The target is a thioredoxin family protein from Shewanella, or possibly one domain of it. The site is a stretch of strand with its neighbouring loops, where hydrophobic side chains lie among charged ones.

Target sequence: MLTGQLDSATLLAQEDYQASYQDYEPDAAGLAPLQQVTEPTELLVIQGTWCPDCVREVPRLIRIAEQLNGTVFKLSHIGVDRDKTDPAGLAGRYDFNRIPTILVLRQGVELGRIVERPQTSLEQDLVDILGL

Starting minibinder, 67 residues: GERLERISARRYARLLRFIHENHPEAYREFQRQYARRDGVPYRRFFADFLEREFGAERAEAFARAQQ

A model of the two together, with the target as the first chain:
Amino acid sequence: MLTGQLDSATLLAQEDYQASYQDYEPDAAGLAPLQQVTEPTELLVIQGTWCPDCVREVPRLIRIAEQLNGTVFKLSHIGVDRDKTDPAGLAGRYDFNRIPTILVLRQGVELGRIVERPQTSLEQDLVDILGL
Amino acid sequence: GERLERISARRYARLLRFIHENHPEAYREFQRQYARRDGVPYRRFFADFLEREFGAERAEAFARAQQ
Repeated sequence: MLTGQLDSATLLAQEDYQASYQDYEPDAAGLAPLQQVTEPTELLVIQGTWCPDCVREVPRLIRIAEQLNGTVFKLSHIGVDRDKTDPAGLAGRYDFNRIPTILVLRQGVELGRIVERPQTSLEQDLVDILGL
Repeated sequence: GERLERISARRYARLLRFIHENHPEAYREFQRQYARRDGVPYRRFFADFLEREFGAERAEAFARAQQ
């Protein structure tokens, strides 16, 4: 399992993450409002590479983020072990319970989060959180 | 309450930032409480938290200040 600060390329090197990534086509209608965003927005993902919900959702989010303006949307990852901790205590700086937890942040302030799975889709849930 | 939950996304973001900056312990307590109760709509939980923490009059005043 991978813990601590991770990048998307490292995660996609995992066979199961890669499979989920390859299987997902983001919805163009859901992406369109996100592609108009100009305010810097961080998507911070607390995840476990051992967790099936993370194996499903995180690669989908990576693929969505690739369709967005990378100077506006920044995707960050924190991997946790089965106790939902990491050696450097990075995840412990945030309050969370279930994984994946996808925090939507602007200037360090959380506007909302997606927990475990989206209500509708990752794209639409982001649209709703951002009020687009 | 329900009205607070329905404010525009821009005002909602400003209200969150206001609480984070001016009431940081309340902001952290909100996040701690939400993490235990996740599965509830985030904006509704935040609105209800503000009313519990500050009372309805103050919570509404905070929201009005973000117009």

At the start, the binder's second helix sets Leu16 against the target's Leu111, and Arg17 and His20 against its Val109. The third helix reaches from target Glu110 to Asp95 and Phe96, the following loop meets target Arg98, and Tyr42 of the fourth helix lies along target residues 110 to 113. Each design is made from the best one so far, called the working design. All structures and effects here come from computational prediction, and real binding may differ.

Relative to the starting design, Asp38Glu is predicted to bind far worse. Asp38, in the binder's loop, forms a salt bridge with target Arg98. Glutamate keeps the charge and adds a methylene group, yet the binder can no longer be placed reliably. The extra reach may fit poorly in this setting.

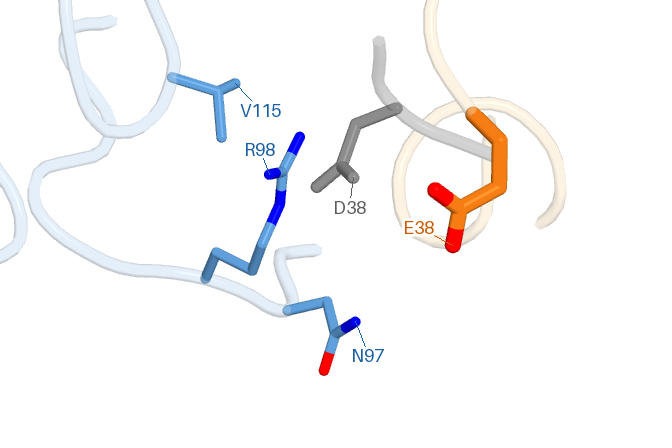
Asp38Glu laid onto the earlier pose, with the old side chain gray, the new one orange, and target Asn97, Arg98 and Val115 blue. In every panel, a dashed line is a polar contact in that particular model; the text goes by what most predictions agree on, which may be fewer bonds.

As long as Arg28Met is included, the binder is expected to fall far short of the working design. Arg28, on the third helix, only grazes target Asp95, and with methionine no dependable pose emerges. Losing a positive charge near an acid could matter, but so faint a contact does not explain so large a drop.

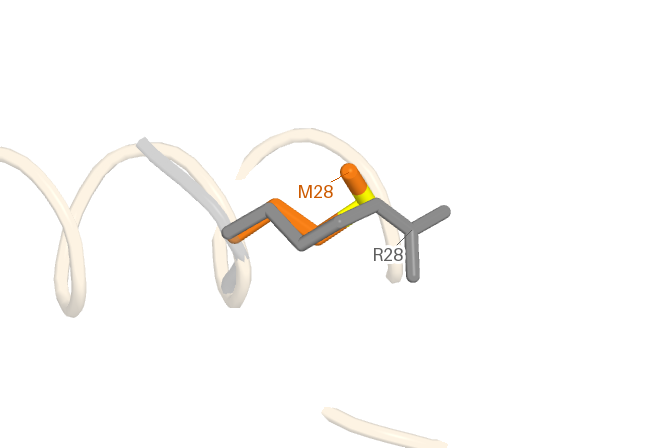
Arg28Met, with no target residue near enough to be drawn.

Here's what Ala35Leu, Asp38Glu and Gly39Tyr together do to this binder: they lower its predicted affinity. Ala35 rests against target Asp95 and Phe96, Asp38 pairs with target Arg98, and the binder's Gly39 has no steady partner. The mutant's placement is uncertain. Crowding by leucine or a stiffer loop could contribute, but the mutations cannot be separated.

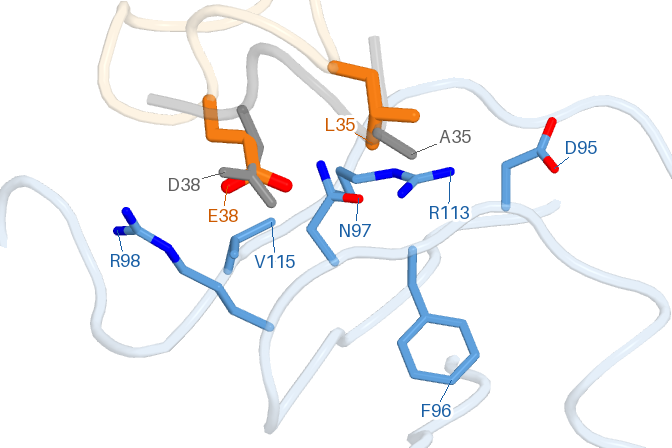
Ala35Leu and Asp38Glu beside target Asp95, Phe96, Asn97 and Arg98.

Compared with the working design, the combination of Tyr12Phe, Leu16Ser and Arg17Lys is modelled as binding far more weakly. On the second helix, Tyr12 brushes target Leu111, Leu16 leans on it, and Arg17 hydrogen-bonds to target Gln107. The mutations remove a hydroxyl, shrink a hydrophobic side chain to a polar one and replace a versatile hydrogen-bond donor. Any of these might explain why no clear pose remains.

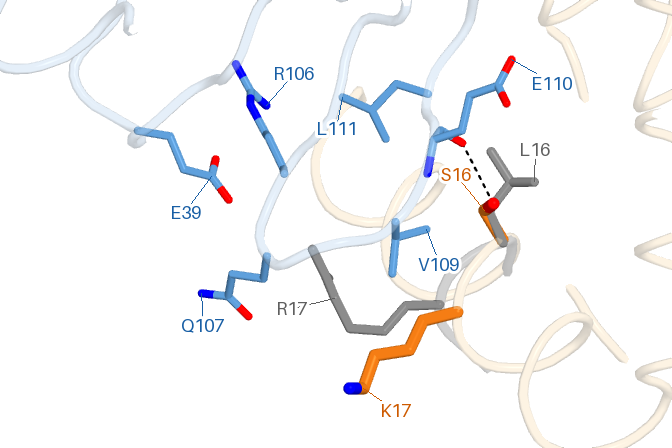
Arg17Lys and Leu16Ser near target Arg106, Gln107, Val109 and Leu111.

With Leu16Glu included, the binder is predicted to underperform the working design by a wide margin. This time position 16 changes alone, and the binder finds no settled position. Leucine against target Leu111 is a hydrophobic pairing, and a carboxylate there would probably give up water with little in return.

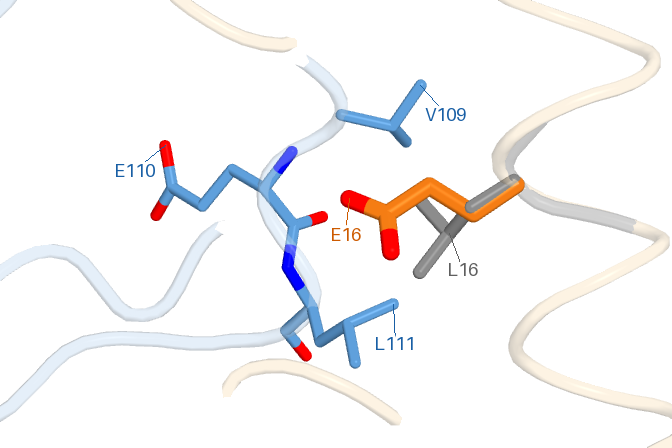
Leu16Glu laid onto the earlier pose, with target Val109, Glu110 and Leu111.

Here's the effect of Ala9Gln, Arg17Val and Ala35Gln: computed affinity falls sharply. The binder's Ala9 sits against target Gly131, and Ala35 against Asp95 and Phe96, where glutamine may be too large. Valine cannot reproduce arginine's side-chain hydrogen bonding near target Gln107. With no trustworthy structure for the mutant, each remains only a possible cause.

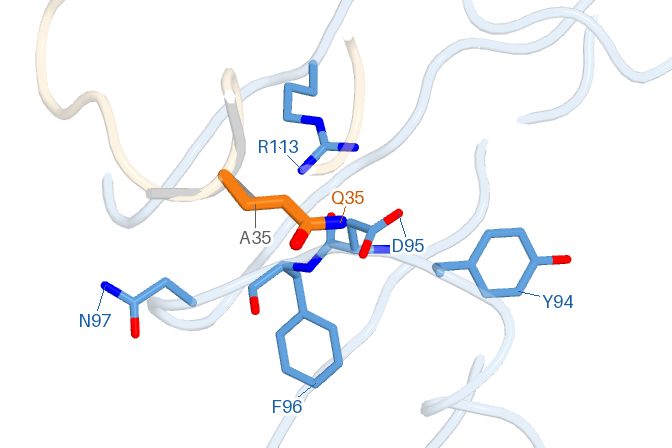
Ala35Gln laid onto the earlier pose, among target Tyr94, Asp95, Phe96, Asn97 and Arg113.

Relative to the working design, Arg32Leu is expected to bind much worse. Arg32, on the third helix, lies against target Asp95, and the leucine version has no reliable placement. A long, positive side chain plausibly suits that acidic neighbour better than a hydrocarbon does. The starting sequence is still the working design.

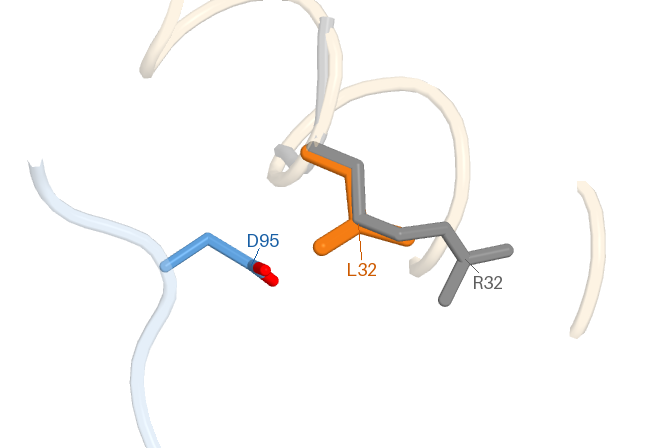
Arg32Leu laid onto the earlier pose, next to target Asp95.

As long as His20Tyr and Arg28His are included, the binder is predicted to outbind the working design by a wide margin. Tyr20 keeps histidine's contact with target Val109, and His28, like the arginine, only skims target Asp95. Elsewhere, binder Gln31 comes against Asp95 and Tyr42 gains a hydrogen bond to the backbone of target Glu110, while Tyr27 and Tyr42 stop leaning on target Val109 and Arg113, respectively. The larger ring may cover Val109 better and reseat the binder, though neither mutation can be credited alone. Both enter the working design.

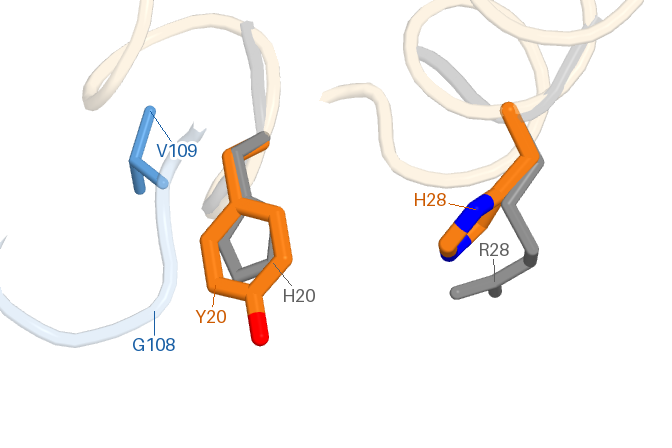
His20Tyr and Arg28His, with target Gly108 and Val109.

Here's what Leu16Ala, Asp38Gln and Ala47His do to this new working design: they greatly reduce its modelled affinity. Alanine removes most of the side chain that meets target Leu111, and glutamine removes the charge that pairs with target Arg98. Ala47, on the fourth helix, has no lasting target contact. The pose becomes uncertain, perhaps because separate parts of the interface weaken together.

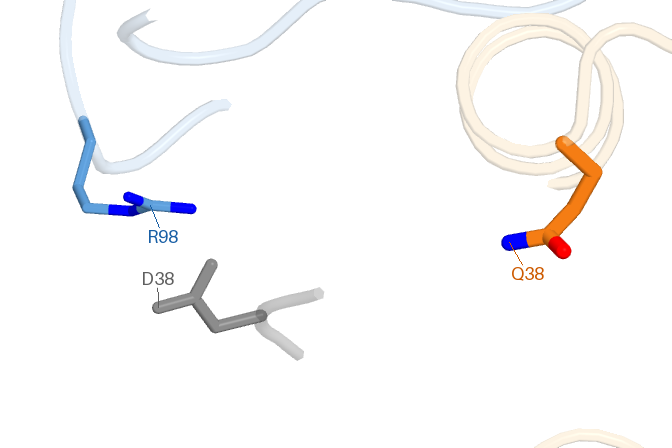
Asp38Gln laid onto the earlier pose, beside target Arg98.

Against the working design, Arg32Val is predicted to bind far worse. Arginine's contact with target Asp95 again gives way to an unresolved pose. Valine is also a poor helix former, but since leucine fares similarly, the simpler inference is that this position needs arginine's reach or charge.

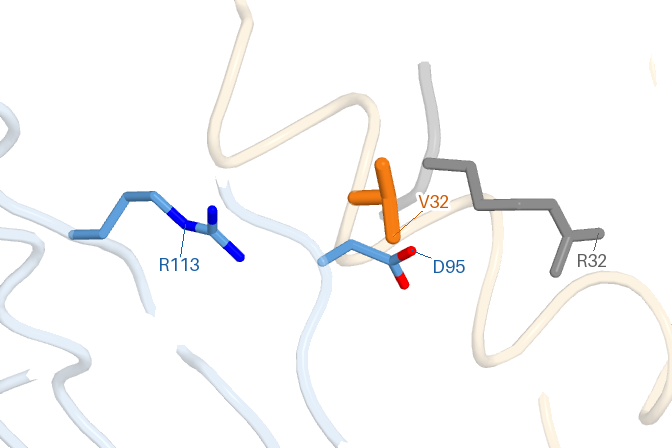
Arg32Val laid onto the earlier pose, with target Asp95 and Arg113.

With Tyr27Trp in place, the binder is expected to trail the working design badly. Tyr27, on the third helix, hydrogen-bonds to the backbone of target Glu110. Tryptophan is bulkier and holds its donor in a different place, so it probably cannot make the same bond, and no convincing complex results.

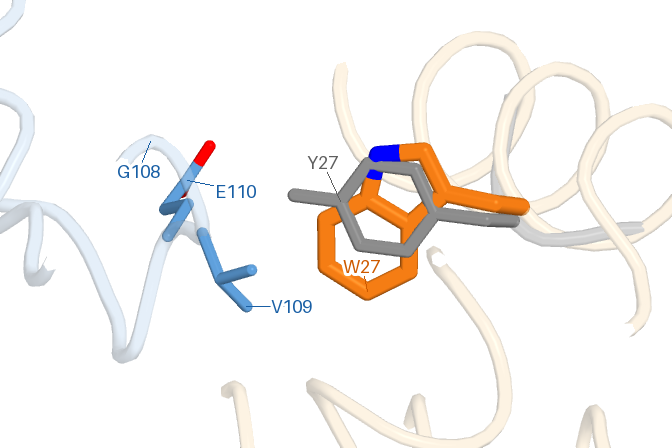
Tyr27Trp laid onto the earlier pose, near target Gly108, Val109 and Glu110.

Here's what Arg17Glu does: it cuts predicted affinity steeply. In the working design, Arg17 hydrogen-bonds to the backbone of target Arg106 and Gln107 and lies across Gln107 and Val109. Glutamate is shorter and cannot donate to backbone carbonyls, which may be why this design lacks a definite pose.

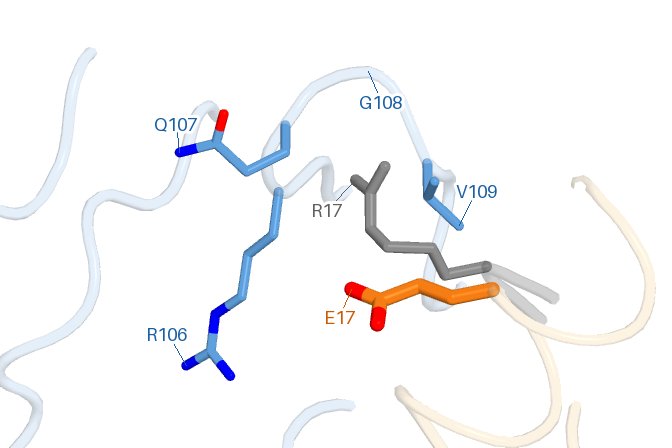
Arg17Glu beside target Arg106, Gln107, Gly108 and Val109.

Relative to the working design, Asp38Arg is computed to bind worse. The salt bridge to target Arg98 becomes a close contact between like charges, although Arg38 finds a new salt bridge with target Glu116. The backbone of binder Arg37 gains a hydrogen bond to Arg98, and Tyr42 returns to target Arg113 but loses its bond to the Glu110 backbone. The repulsion and the lost bonds seem to outweigh the gains, so aspartate stays.

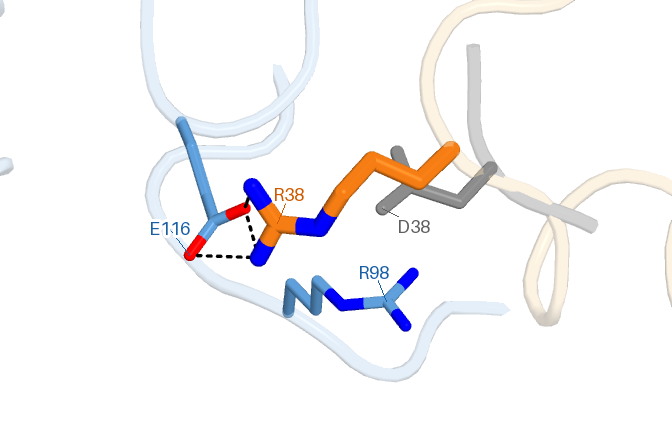
Asp38Arg with target Arg98 and Glu116.

As long as it carries Leu16Val and Tyr20Glu, the binder is predicted to lag far behind the working design. Leu16 and Tyr20 cover target Leu111 and Val109. Valine shortens one side chain, and glutamate brings a charge to the other's hydrophobic partner. Either could account for the loss of a reliable pose.

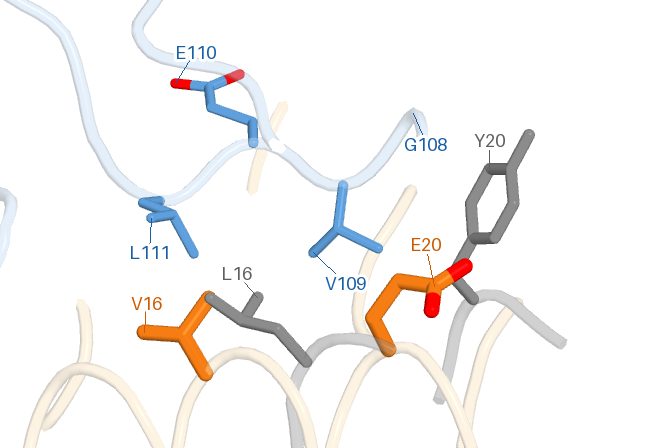
Leu16Val and Tyr20Glu along target Gly108, Val109, Glu110 and Leu111.

Here's how Ala13Leu, Tyr20Phe and Gln31Phe affect the binder: expected affinity drops a long way. Beforehand, Ala13 lightly touches target Leu111, Tyr20 rests on Val109, and Gln31 meets target Asp95 while hydrogen-bonding to Arg113. Afterwards the placement is unclear. Phenylalanine at 31 cannot make that bond and looks ill suited to charged neighbours, but the other mutations may contribute too.

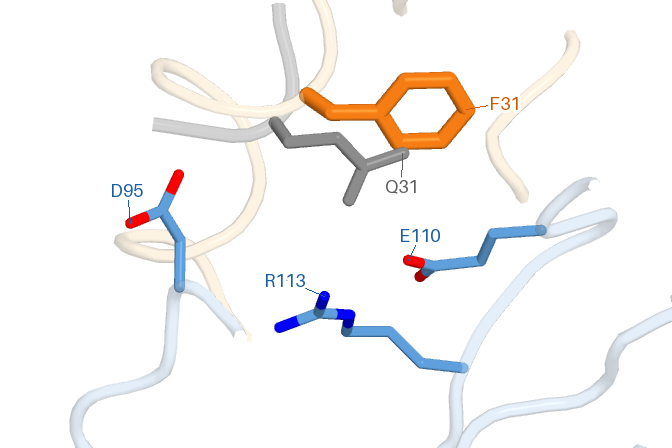
Gln31Phe among target Asp95, Glu110 and Arg113.

Compared with the working design, the pair Tyr27Phe and Ala35Ser is predicted to bind far worse. One mutation removes the hydroxyl that bonds to the backbone of target Glu110, and the other adds a hydroxyl where alanine meets target Asp95 and Phe96. No firm pose survives. This fits a need for tyrosine at 27, although serine's share is unknown.

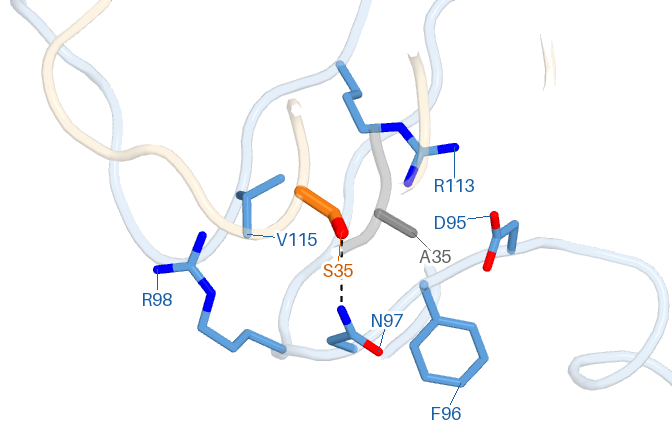
Ala35Ser near target Asp95, Phe96, Asn97 and Arg113.

With Asp38Glu included, now alongside Tyr20 and His28, the binder is expected to outbind the working design. Where aspartate pairs only with target Arg98, glutamate forms salt bridges with Arg98 and Arg113, hydrogen-bonds to the backbone of Asn97 and Arg98, and touches Val115. Its added length apparently brings these target groups within reach, and it joins the working design. The same mutation is strongly unfavorable in the starting sequence, so its value depends on His20Tyr, Arg28His or both, perhaps through how they seat the binder.

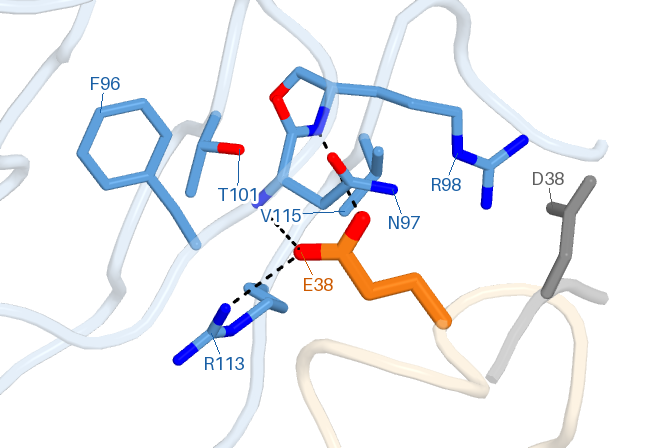
Asp38Glu among target Asn97, Arg98, Arg113 and Val115.

Here's what Ala13Glu, Glu21Asp and Ala47Phe do to this binder: they raise its predicted affinity. Ala13, on the second helix, hardly reaches target Leu111, whereas Glu13 lies against it and forms a salt bridge with target Arg106, despite the like charge of target Glu39 nearby. Binder Tyr20 also gains contact with target Gly108. Positions 21 and 47 have no steady target contact before or after. The salt bridge is a plausible cause, but no design isolates it, and all three mutations are kept.

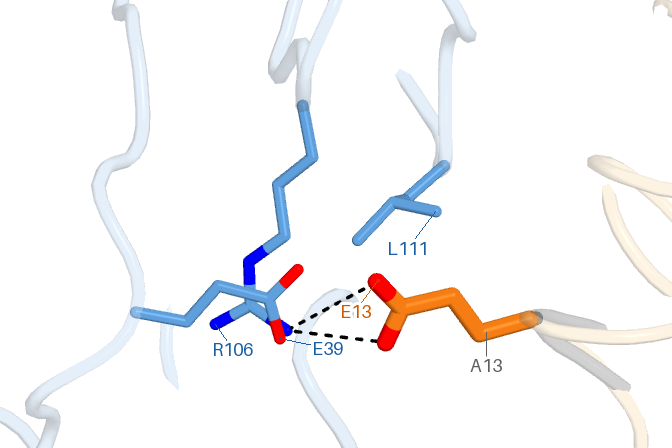
Ala13Glu with target Glu39, Arg106 and Leu111.

The best design overall carries Ala13Glu, His20Tyr, Glu21Asp, Arg28His, Asp38Glu and Ala47Phe, and is predicted to bind far better than the start, with a confidently modelled interface.

Final sequence: GERLERISARRYERLLRFIYDNHPEAYHEFQRQYARREGVPYRRFFFDFLEREFGAERAEAFARAQQ

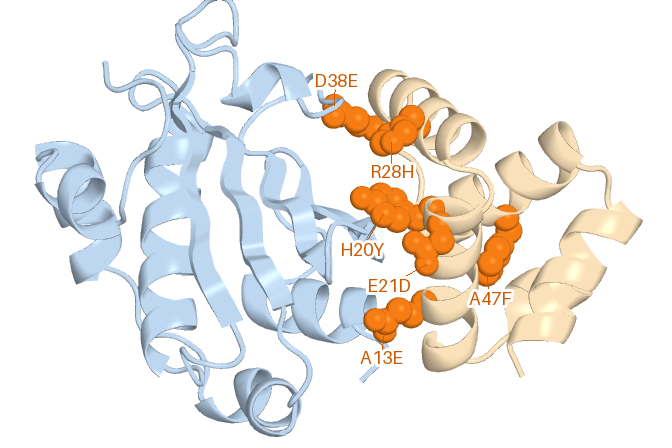
The whole final complex, with the target pale blue, the binder pale orange and the side chains that differ from the start as orange spheres.

The predictions favor a binder that covers the target's Val109 and Leu111 with hydrophobic or aromatic side chains, here Tyr20 and Leu16. Around that patch they favor hydrogen bonds to the target's backbone, from binder Arg17 to Arg106 and Gln107, from Tyr27 and Tyr42 to Glu110, and from Tyr12 to Leu111. Tyr42 is never mutated, so its importance is inferred from contacts alone. Near target Asp95 and Phe96, the preferred binder residues are a polar Gln31, a long, positive Arg32 and a small Ala35, although 31 and 35 are only changed alongside other positions. The target's arginines are best met by acids: glutamate at 38 for Arg98 and Arg113, provided Tyr20 and His28 are present, and possibly glutamate at 13 for Arg106.

The changes to avoid in the binder, on these predictions, are an acid at 16 or 17, leucine or valine at 32, methionine at 28, a positive charge at 38 and replacement of Tyr27. Designs that shrink Leu16 or enlarge Ala35 also fare poorly, though always in combination with other mutations.